The target is an M55 family metallopeptidase.

Target sequence: MRLPDNSFAAMKIFISADMEGVAGITAVEQTDPVGQPEYARSCELMTAEVRAACEGATAGGATDILVNDSHWNMRNIIHEQLPPDVRLIRGSLKPLSMNQGVDASCAAAAFVGYHAPVGTADAILDHTYTGETLYDVRINGERCSEARVNAAVAGCFGVPVIFISGDQSACADARSFLPWVEAVEVKRAIGRYAASSMSPEQARKAIAAGMQRAVASVGAGRAKPFSFASPVTLELVFTSTAKADMASLLPEAERIDGRTLRYASPDFLTVFRAFRAMMTLGASVS

Starting binder sequence: SSRDESAEDIIDYVEDKLKKAKSKKKRQQYIELLYFILDNFDDKEALDIAAKLIEEYKSKGNLED

The two are predicted to dock like this:
């Protein structure tokens, strides 16, 4: 290697892991940690896909791997089933939420088990952060997935997103703003609650192979940090007027109609913080 | 999906905006949101932070002139 020391000493890969996009997952009951008999098996499926992503990353040249459990209570991944050198951020109430742990030391980020934005046809469990509170999410007029928002958060640290796995709709969404992305389709949504899925074993193989290709390609420099064009304009449509009433308490939020708020700033992180605050205000009422 | 919503999201917004606020009127609007948190949430950690922020800005005379 002709570049000996410091740029190759650390190939740190950040993995944000969700559950809805895991092969074999199609129903809320599978993803709900409270009183749901299928949930424990879903944790096993999610953990196995994350393990496969970690193995693929190592095979592609990763020197460090940090995983953030990004689903619901953020306590789904069974840490002892990951490779022993992988660090896991586990638990909730994190300032960067699904991106907790990303910083400028990361060479790239990957999204495992992701799903399509709220309002997407032919997509398993389509939503953006909270389907109970948010009916629609748009930034600069475009419907936004968690993947798109989370890619912009990572982009604030100079971190490109190189991999996504999920259904065909999550993959198509990611390709629309991350043209370099390795997108691994582990299932094909028939609708919101039904999919034709790879077996769990085939999904893990596909994820490991895709992750290996993605990490191996980081040095070519084709992947770029994603950002929204400034000024950044957020529009949130709430599922009820009462939720919008509460979210409208946020100073500088503009109420467009009974269920719709708009917030704009030249600075994306300001918009992101406003977004999280408005979600929390809206969630505080039925 | 995530269920990581908490009153701390509102506090993070307020802390950022208070650092950037250019007028006492805007600072007061953000402080009023902290009072809303004290009255409507029961997240002990968030309540402690909200109370500290309110006291910090009151003691420095950064609210109402």
């Amino acid at each position: 290697m002709r570049l000996p020391d410091n740029s190759f000493a650390a190939m740190k890969i950040f993995i944000s892991a969700d559950m809805e996009g895991v092969a074999g997952i199609t129903a809320v009951e599978q993803t709900d940690p409270v009183g749901q008999p299928e949930y424990a098996r879903s944790c096993e499926l999610m953990t196995a896909e994350v393990r496969a992503a970690c193995e693929g990353a190592t095979a592609g040249g990763a020197t460090d791997i940090l995983v953030n459990d990004s689903h619901w209570n953020m306590r789904n991944i069974i840490h002892e089933q990951l490779p022993p050198d992988v660090r896991l951020i586990r638990g909730s109430l994190k300032p960067l939420s699904m991106n907790q742990g990303v910083d400028a030391s990361c060479a790239a980020a990957a999204f495992v088990g992701y799903h399509a934005p709220v309002g997407t046809a032919d997509a398993i469990l389509d939503h953006t952060y909270t389907g109970e509170t948010l009916y629609d999410v748009r930034i600069n007029g475009e419907r936004c997935s968690e993947a798109r928002v989370n890619a912009a958060v990572a982009g604030c640290f100079g971190v490109p997103v190189i991999f996504i796995s999920g259904d065909q709709s999550a993959c198509a969404d990611a390709r629309s703003f991350l043209p370099w992305v390795e997108a691994v389709e582990v299932k094909r949504a028939i609708g919101r609650y039904a999919a034709s899925s790879m077996s769990p074993e085939q999904a893990r193989k596909a994820i490991a192979a895709g992750m290996q290709r993605a990490v191996a390609s980081v040095g070519a420099g084709r992947a770029k940090p994603f950002s929204f064009a400034s000024p950044v304009t957020l529009e949130l449509v709430f599922t009820s007027t009462a939720k919008a009433d509460m979210a409208s308490l946020l100073p500088e939020a503009e109420r467009i109609d009974g269920r719709t708020l708009r917030y704009a700033s030249p600075d994306f992180l300001t918009v992101f913080r406003a977004f999280r605050a408005m979600m929390t205000l809206g969630a505080s009422v039925s | 999906s995530s269920r990581d919503e908490s009153a701390e999201d509102i506090i993070d917004y307020v802390e950022d905006k208070l650092k950037k606020a250019k007028s006492k009127k805007k600072r007061q609007q953000y402080i009023e949101l902290l009072y809303f948190i004290l009255d409507n949430f029961d997240d002990k950690e968030a309540l402690d932070i909200a109370a500290k922020l309110i006291e910090e800005y009151k003691s420095k005379g950064n609210l109402e002139d």

All structures and outcomes described here are computed predictions, not experimental measurements.

## Variant 1: Arg3, Glu5 and Ser6

With Arg3→Gln, Glu5→Asp and Ser6→Asp in its N-terminal loop, the binder is expected to bind about as tightly as the starting design. Gln3 gives up the arginine's packing and backbone hydrogen bond with target Trp72, and neither aspartate keeps a firm contact with target Thr280. These loop contacts appear to contribute little. The starting sequence remains the working design.

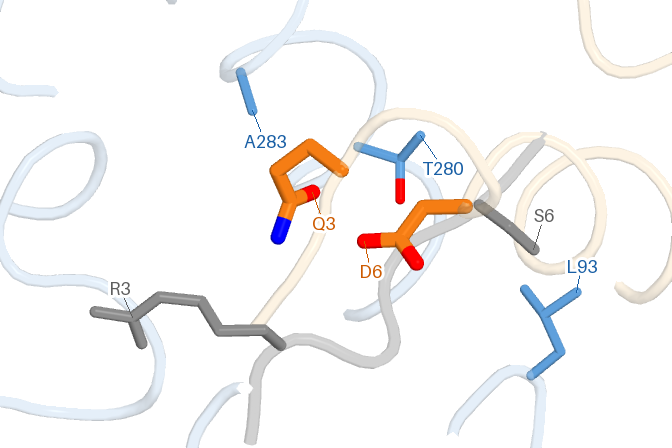
Arg3→Gln and Ser6→Asp near target Leu93, Thr280 and Ala283, with the old binder overlaid on the new pose (old side chains gray, new ones orange, target residues blue). Each close-up shows one of several predicted models, with close polar atoms joined by dashes; a bond that most other predictions lack is treated as absent in the text.

## Variant 2: Ile10 and Gln29

The modeled complex suggests that Ile10→Leu in helix 1 and Gln29→Met in helix 2 together loosen binding. Leu10 still rests against target Ala277 and Leu281 but no longer against Thr280, which also loses its hydrogen bond to binder Asp9. Met29 meets target Pro251 as the glutamine does. Isoleucine's β-branched shape may fit better, although neither swap is isolated. Both are discarded.

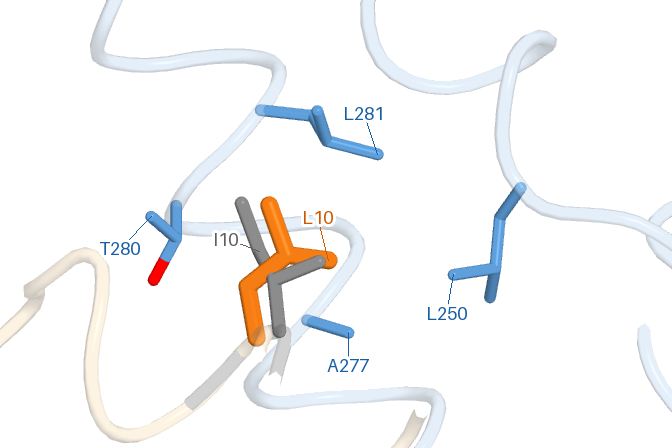
Ile10→Leu beside target Leu250, Ala277, Thr280 and Leu281.

## Variant 3: Asp16 and Gln29

With Asp16→His in helix 1 and Gln29→Glu in helix 2, predicted binding improves. His16 loses the salt bridge to target Arg273 but still lies against it, and gains packing and a hydrogen bond with target Thr270. Binder Asp12 takes over the salt bridge. This broader contact may outweigh the placement of Glu29 near the like-charged target Glu252, which loses its pairing with binder Lys17. Both swaps enter the working design.

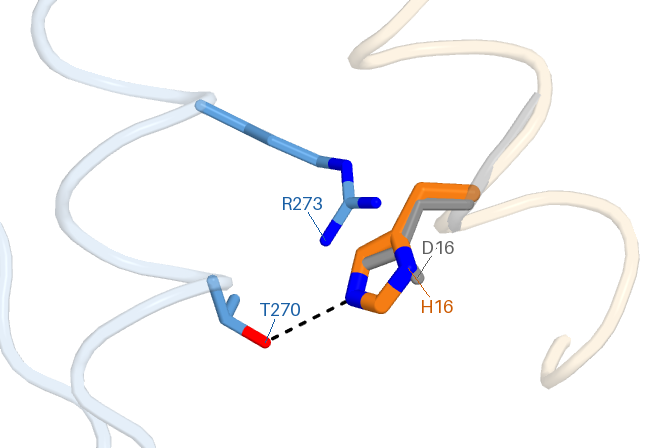
Asp16→His with target Thr270 and Arg273.

## Variant 4: Glu5

With Glu5→Pro in the N-terminal loop, the binder is expected to bind about as tightly as the working design. Proline keeps the contact with target Thr280 and adds Ala283, while binder Asp4 loses its packing with target Ser92 and its hydrogen bond to the Leu93 backbone. Gains and losses may cancel, and the swap is not kept.

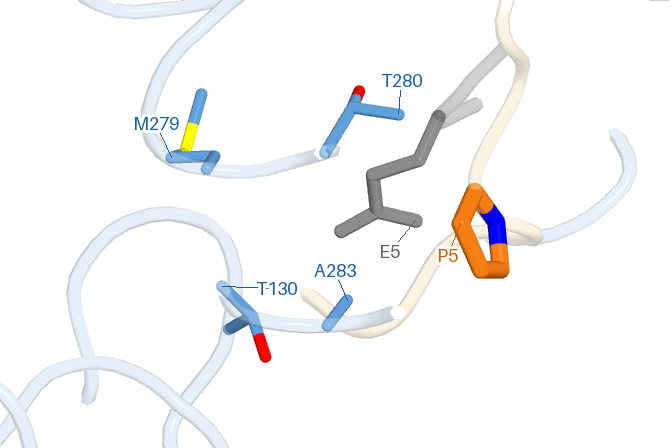
Glu5→Pro among target Thr130, Met279, Thr280 and Ala283.

## Variant 5: Ser6 and Glu8

The modeled complex suggests that Ser6→Ala in the loop and Glu8→Arg in helix 1 loosen binding. Ala6 retains the backbone hydrogen bond to target Thr280, and position 8 loses only a glancing contact with target Leu93. Further along, however, binder Asp12 loses its salt bridge to target Arg273. Added positive charge may be unfavorable near the target's arginines, though the pair leaves the cause uncertain. Neither swap is retained.

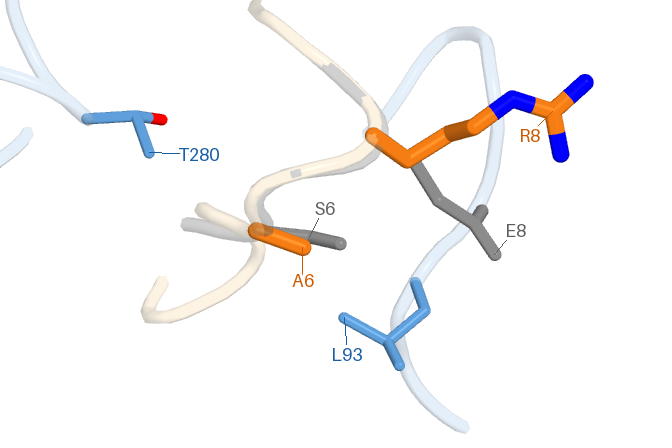
Ser6→Ala and Glu8→Arg near target Leu93 and Thr280.

## Variant 6: Leu33

With Leu33→Phe in helix 2, predicted binding improves. Leucine touches only target Leu250, whereas the phenyl ring also reaches Leu249, Pro251 and Leu281. The larger, flat side chain probably covers this hydrophobic patch more completely. Because the swap is made alone, the gain can be assigned to it, and Phe33 joins the working design.

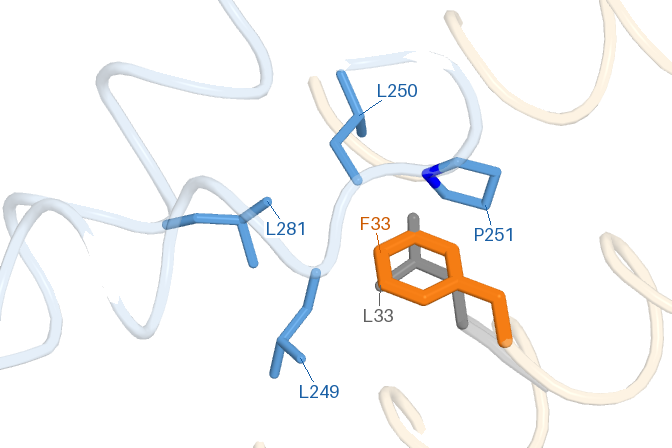
Leu33→Phe against target Leu249, Leu250, Pro251 and Leu281.

## Variant 7: Tyr13

With Tyr13→Lys in helix 1, the binder is expected to bind far less tightly. The tyrosine sits among target Leu250, Tyr263, Arg273, Ala274 and Ala277, and hydrogen-bonds to Tyr263 and the Pro251 backbone. The variant cannot be placed reliably on the target, so its contacts are unknown. A flexible, charged chain is presumably a poor substitute for the ring in this largely nonpolar pocket. Tyr13 stays.

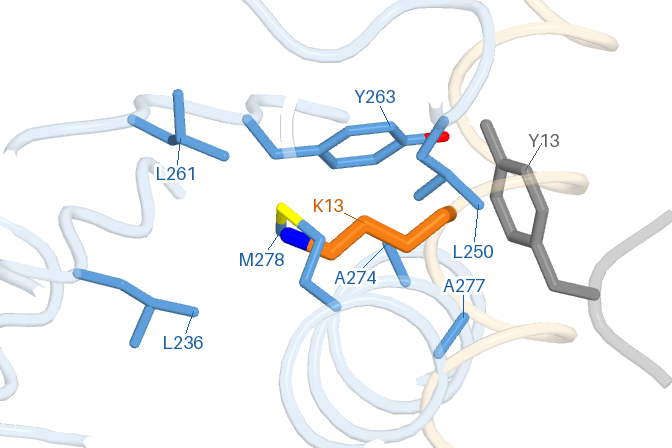
Tyr13→Lys, overlaid on the earlier design's pose, with target Leu236, Leu250, Leu261, Tyr263, Ala274, Ala277 and Met278.

## Variant 8: Arg3, Asp4 and Ser6

The modeled complex suggests that the loop swaps Arg3→Asp, Asp4→Ser and Ser6→Ala leave binding essentially unchanged. Position 3 releases target Trp72, and position 4 releases target Met74, Ser92, Leu93 and Lys94. Binder Ser1 also loses hydrogen bonds. As in variant 1, the loop seems to add less than its contacts imply. The working design is unchanged.

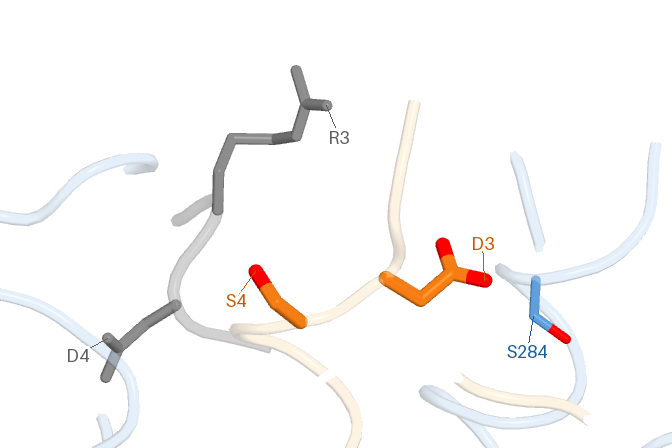
Asp4→Ser and Arg3→Asp with target Ser284, the old binder overlaid on the new pose.

## Variant 9: Ser1

With Ser1→Asp at the N-terminus, predicted binding holds steady. Ser1 lies in a hydrogen-bond network that includes target Asp18, Glu20, His71 and His127, whereas Asp1 merely rests on target Trp72. A carboxylate plausibly suits that acidic site poorly, yet leaving the site carries no evident cost. The swap is not adopted.

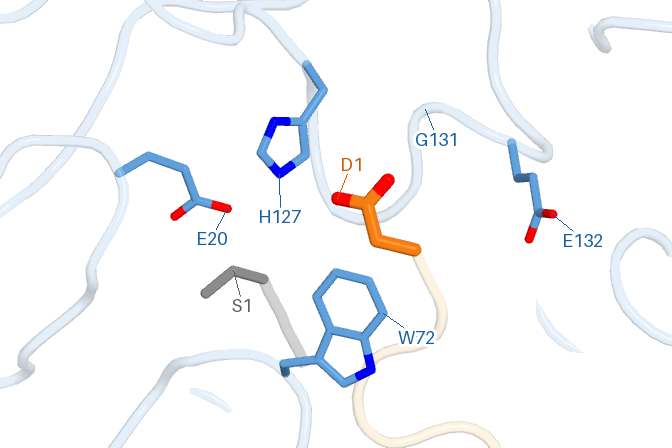
Ser1→Asp with target Glu20, Trp72, His127, Gly131 and Glu132, the old binder overlaid on the new pose.

## Variant 10: Asp12 and Phe41

With Asp12→Glu in helix 1 and Phe41→Met in the loop after helix 2, the binder is expected to bind less tightly. The longer Glu12 fails to keep the salt bridge with target Arg273. Met41 loses the ring's contacts with target Met246, Leu281 and Ser284, and binder Phe33 also parts from Leu281. Either swap could be responsible, and both are dropped.

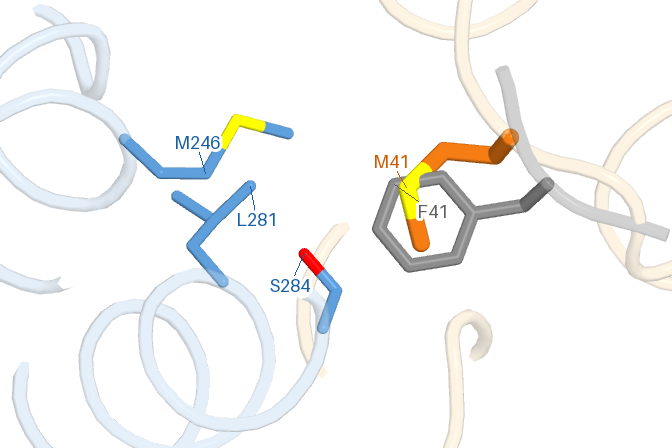
Phe41→Met near target Met246, Leu281 and Ser284.

## Variant 11: Ser6 and Phe33

The modeled complex suggests that Ser6→His in the loop and Phe33→Trp in helix 2 loosen binding greatly. His6 makes a backbone hydrogen bond to target Thr280. Trp33 stays against target Leu249, Leu250 and Pro251 and hydrogen-bonds to the Leu249 backbone, but loses Leu281. The indole may be too bulky to seat properly, although the contacts do not fully explain so large a loss and His6 may contribute. Neither swap is kept.

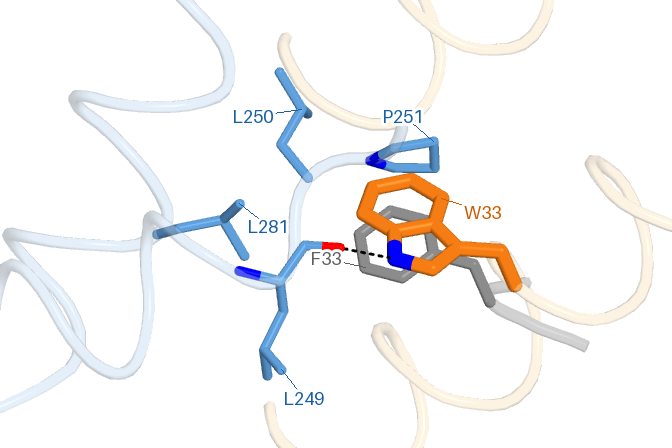
Phe33→Trp against target Leu249, Leu250, Pro251 and Leu281.

## Variant 12: Asp9, Lys17 and Lys20

With Asp9→Asn, Lys17→Met and Lys20→Arg, all in helix 1, predicted binding improves. Asn9 replaces the salt bridge to target Arg276 with a hydrogen bond and keeps its bond to Thr280. Met17 gives up the salt bridge to target Glu252, which pairs with binder Lys26 instead, and Arg20 makes no lasting contact. These exchanges offer no clear explanation for the gain. All three swaps pass into the working design.

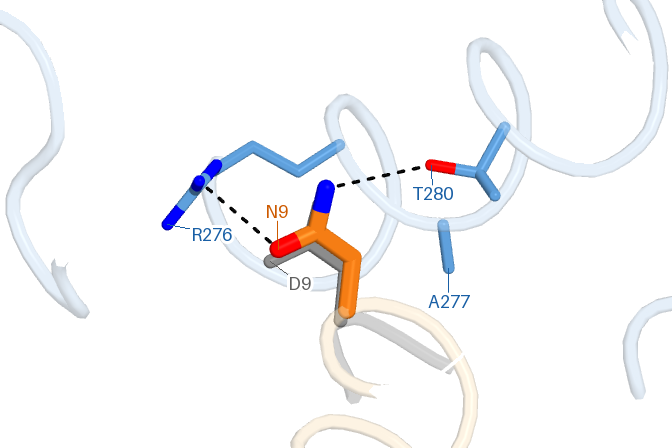
Asp9→Asn with target Arg276, Ala277 and Thr280.

## Variant 13: Asp43

With Asp43→Tyr in the loop after helix 2, the binder is expected to bind less tightly. Neither side chain makes a persistent contact with the target, so the effect is probably indirect. Binder Phe33 loses contact with target Leu281, and the aspartate, a common residue in turns, may help to shape the binder. Asp43 is retained.

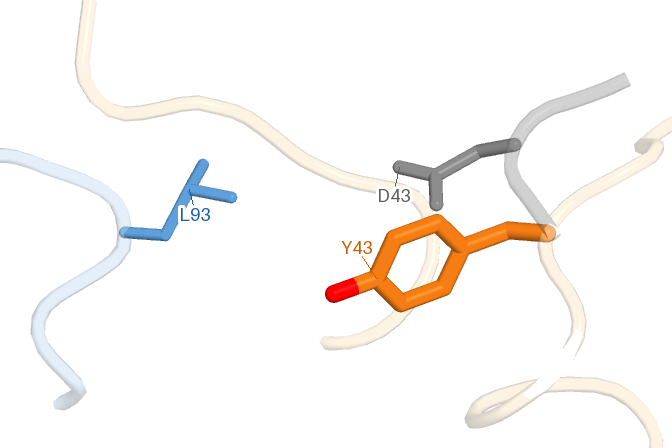
Asp43→Tyr, shown with target Leu93.

## Variant 14: Glu5 and Ile11

The modeled complex suggests that Glu5→Pro in the loop and Ile11→Val in helix 1 do not appreciably change binding. Position 5 only grazes the target before and after the swap, and position 11 has no stable contact in either form. The tolerance of proline agrees with variant 4. Neither swap is carried forward.

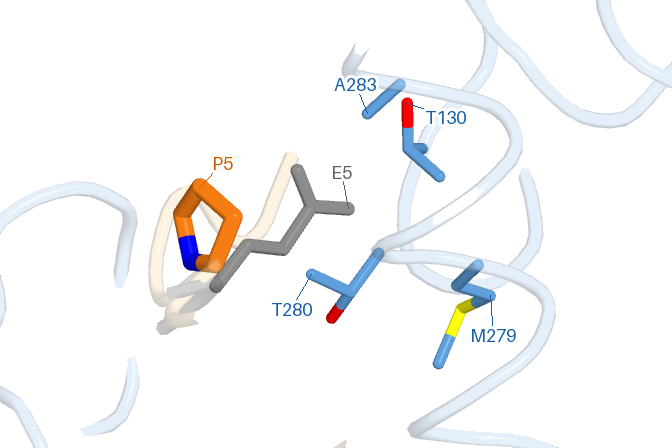
Glu5→Pro near target Thr130, Met279, Thr280 and Ala283.

## Variant 15: Ser6 and Asp43

With the loop swaps Ser6→Ala and Asp43→Tyr, predicted binding weakens. Position 6 shifts from target Leu93 to Thr280, binder Ser1 releases target Trp72 and His127, and Tyr43 again has no settled contact. The tyrosine is the likelier cause, since it is unfavorable alone in variant 13, while Ala6 is tolerated in variant 8. Both swaps are discarded.

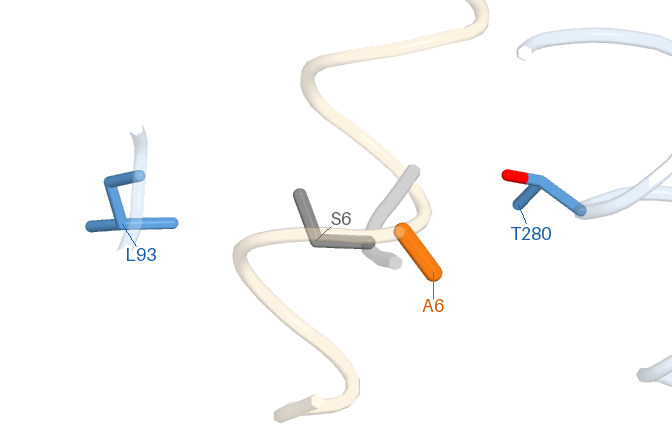
Ser6→Ala with target Leu93 and Thr280.

## The resulting design

The best design is variant 12, which carries Asp9→Asn, Asp16→His, Lys17→Met, Lys20→Arg, Gln29→Glu and Leu33→Phe. It is predicted to bind far more tightly than the starting design, and its interface is modeled with confidence.

Final binder sequence: SSRDESAENIIDYVEHMLKRAKSKKKRQEYIEFLYFILDNFDDKEALDIAAKLIEEYKSKGNLED

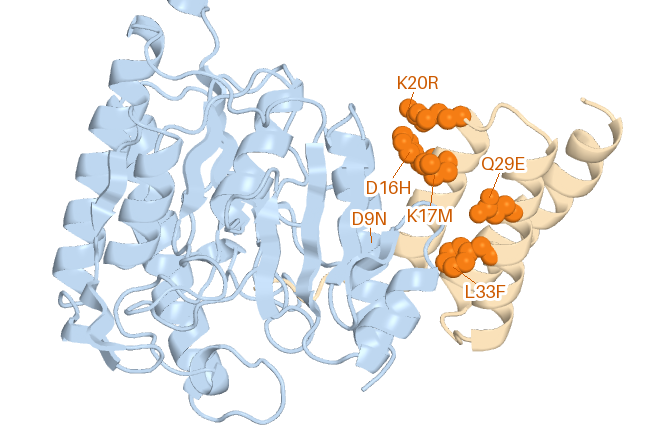
The final complex, with the target pale blue, the binder pale orange and the side chains that differ from the start as orange spheres.

The predictions favor a binder whose helices cover the target's hydrophobic surface around Leu250, Ala277 and Leu281. The clearest requirements are tyrosine at binder position 13, which combines ring packing with hydrogen bonds, and phenylalanine at 33. Evidence from combined swaps also supports isoleucine at 10 and phenylalanine at 41. At the polar edge, the favored design places Asn9 at target Arg276 and Thr280, Asp12 at target Arg273, and His16 at target Thr270, although none of these is tested alone.

The binder's first five residues tolerate the swaps tried and yield no predicted gain. The predictions argue against lysine at position 13, against tyrosine at 43 even though it lies outside the interface, and, less conclusively, against enlarging Phe33 to tryptophan or placing arginine at 8.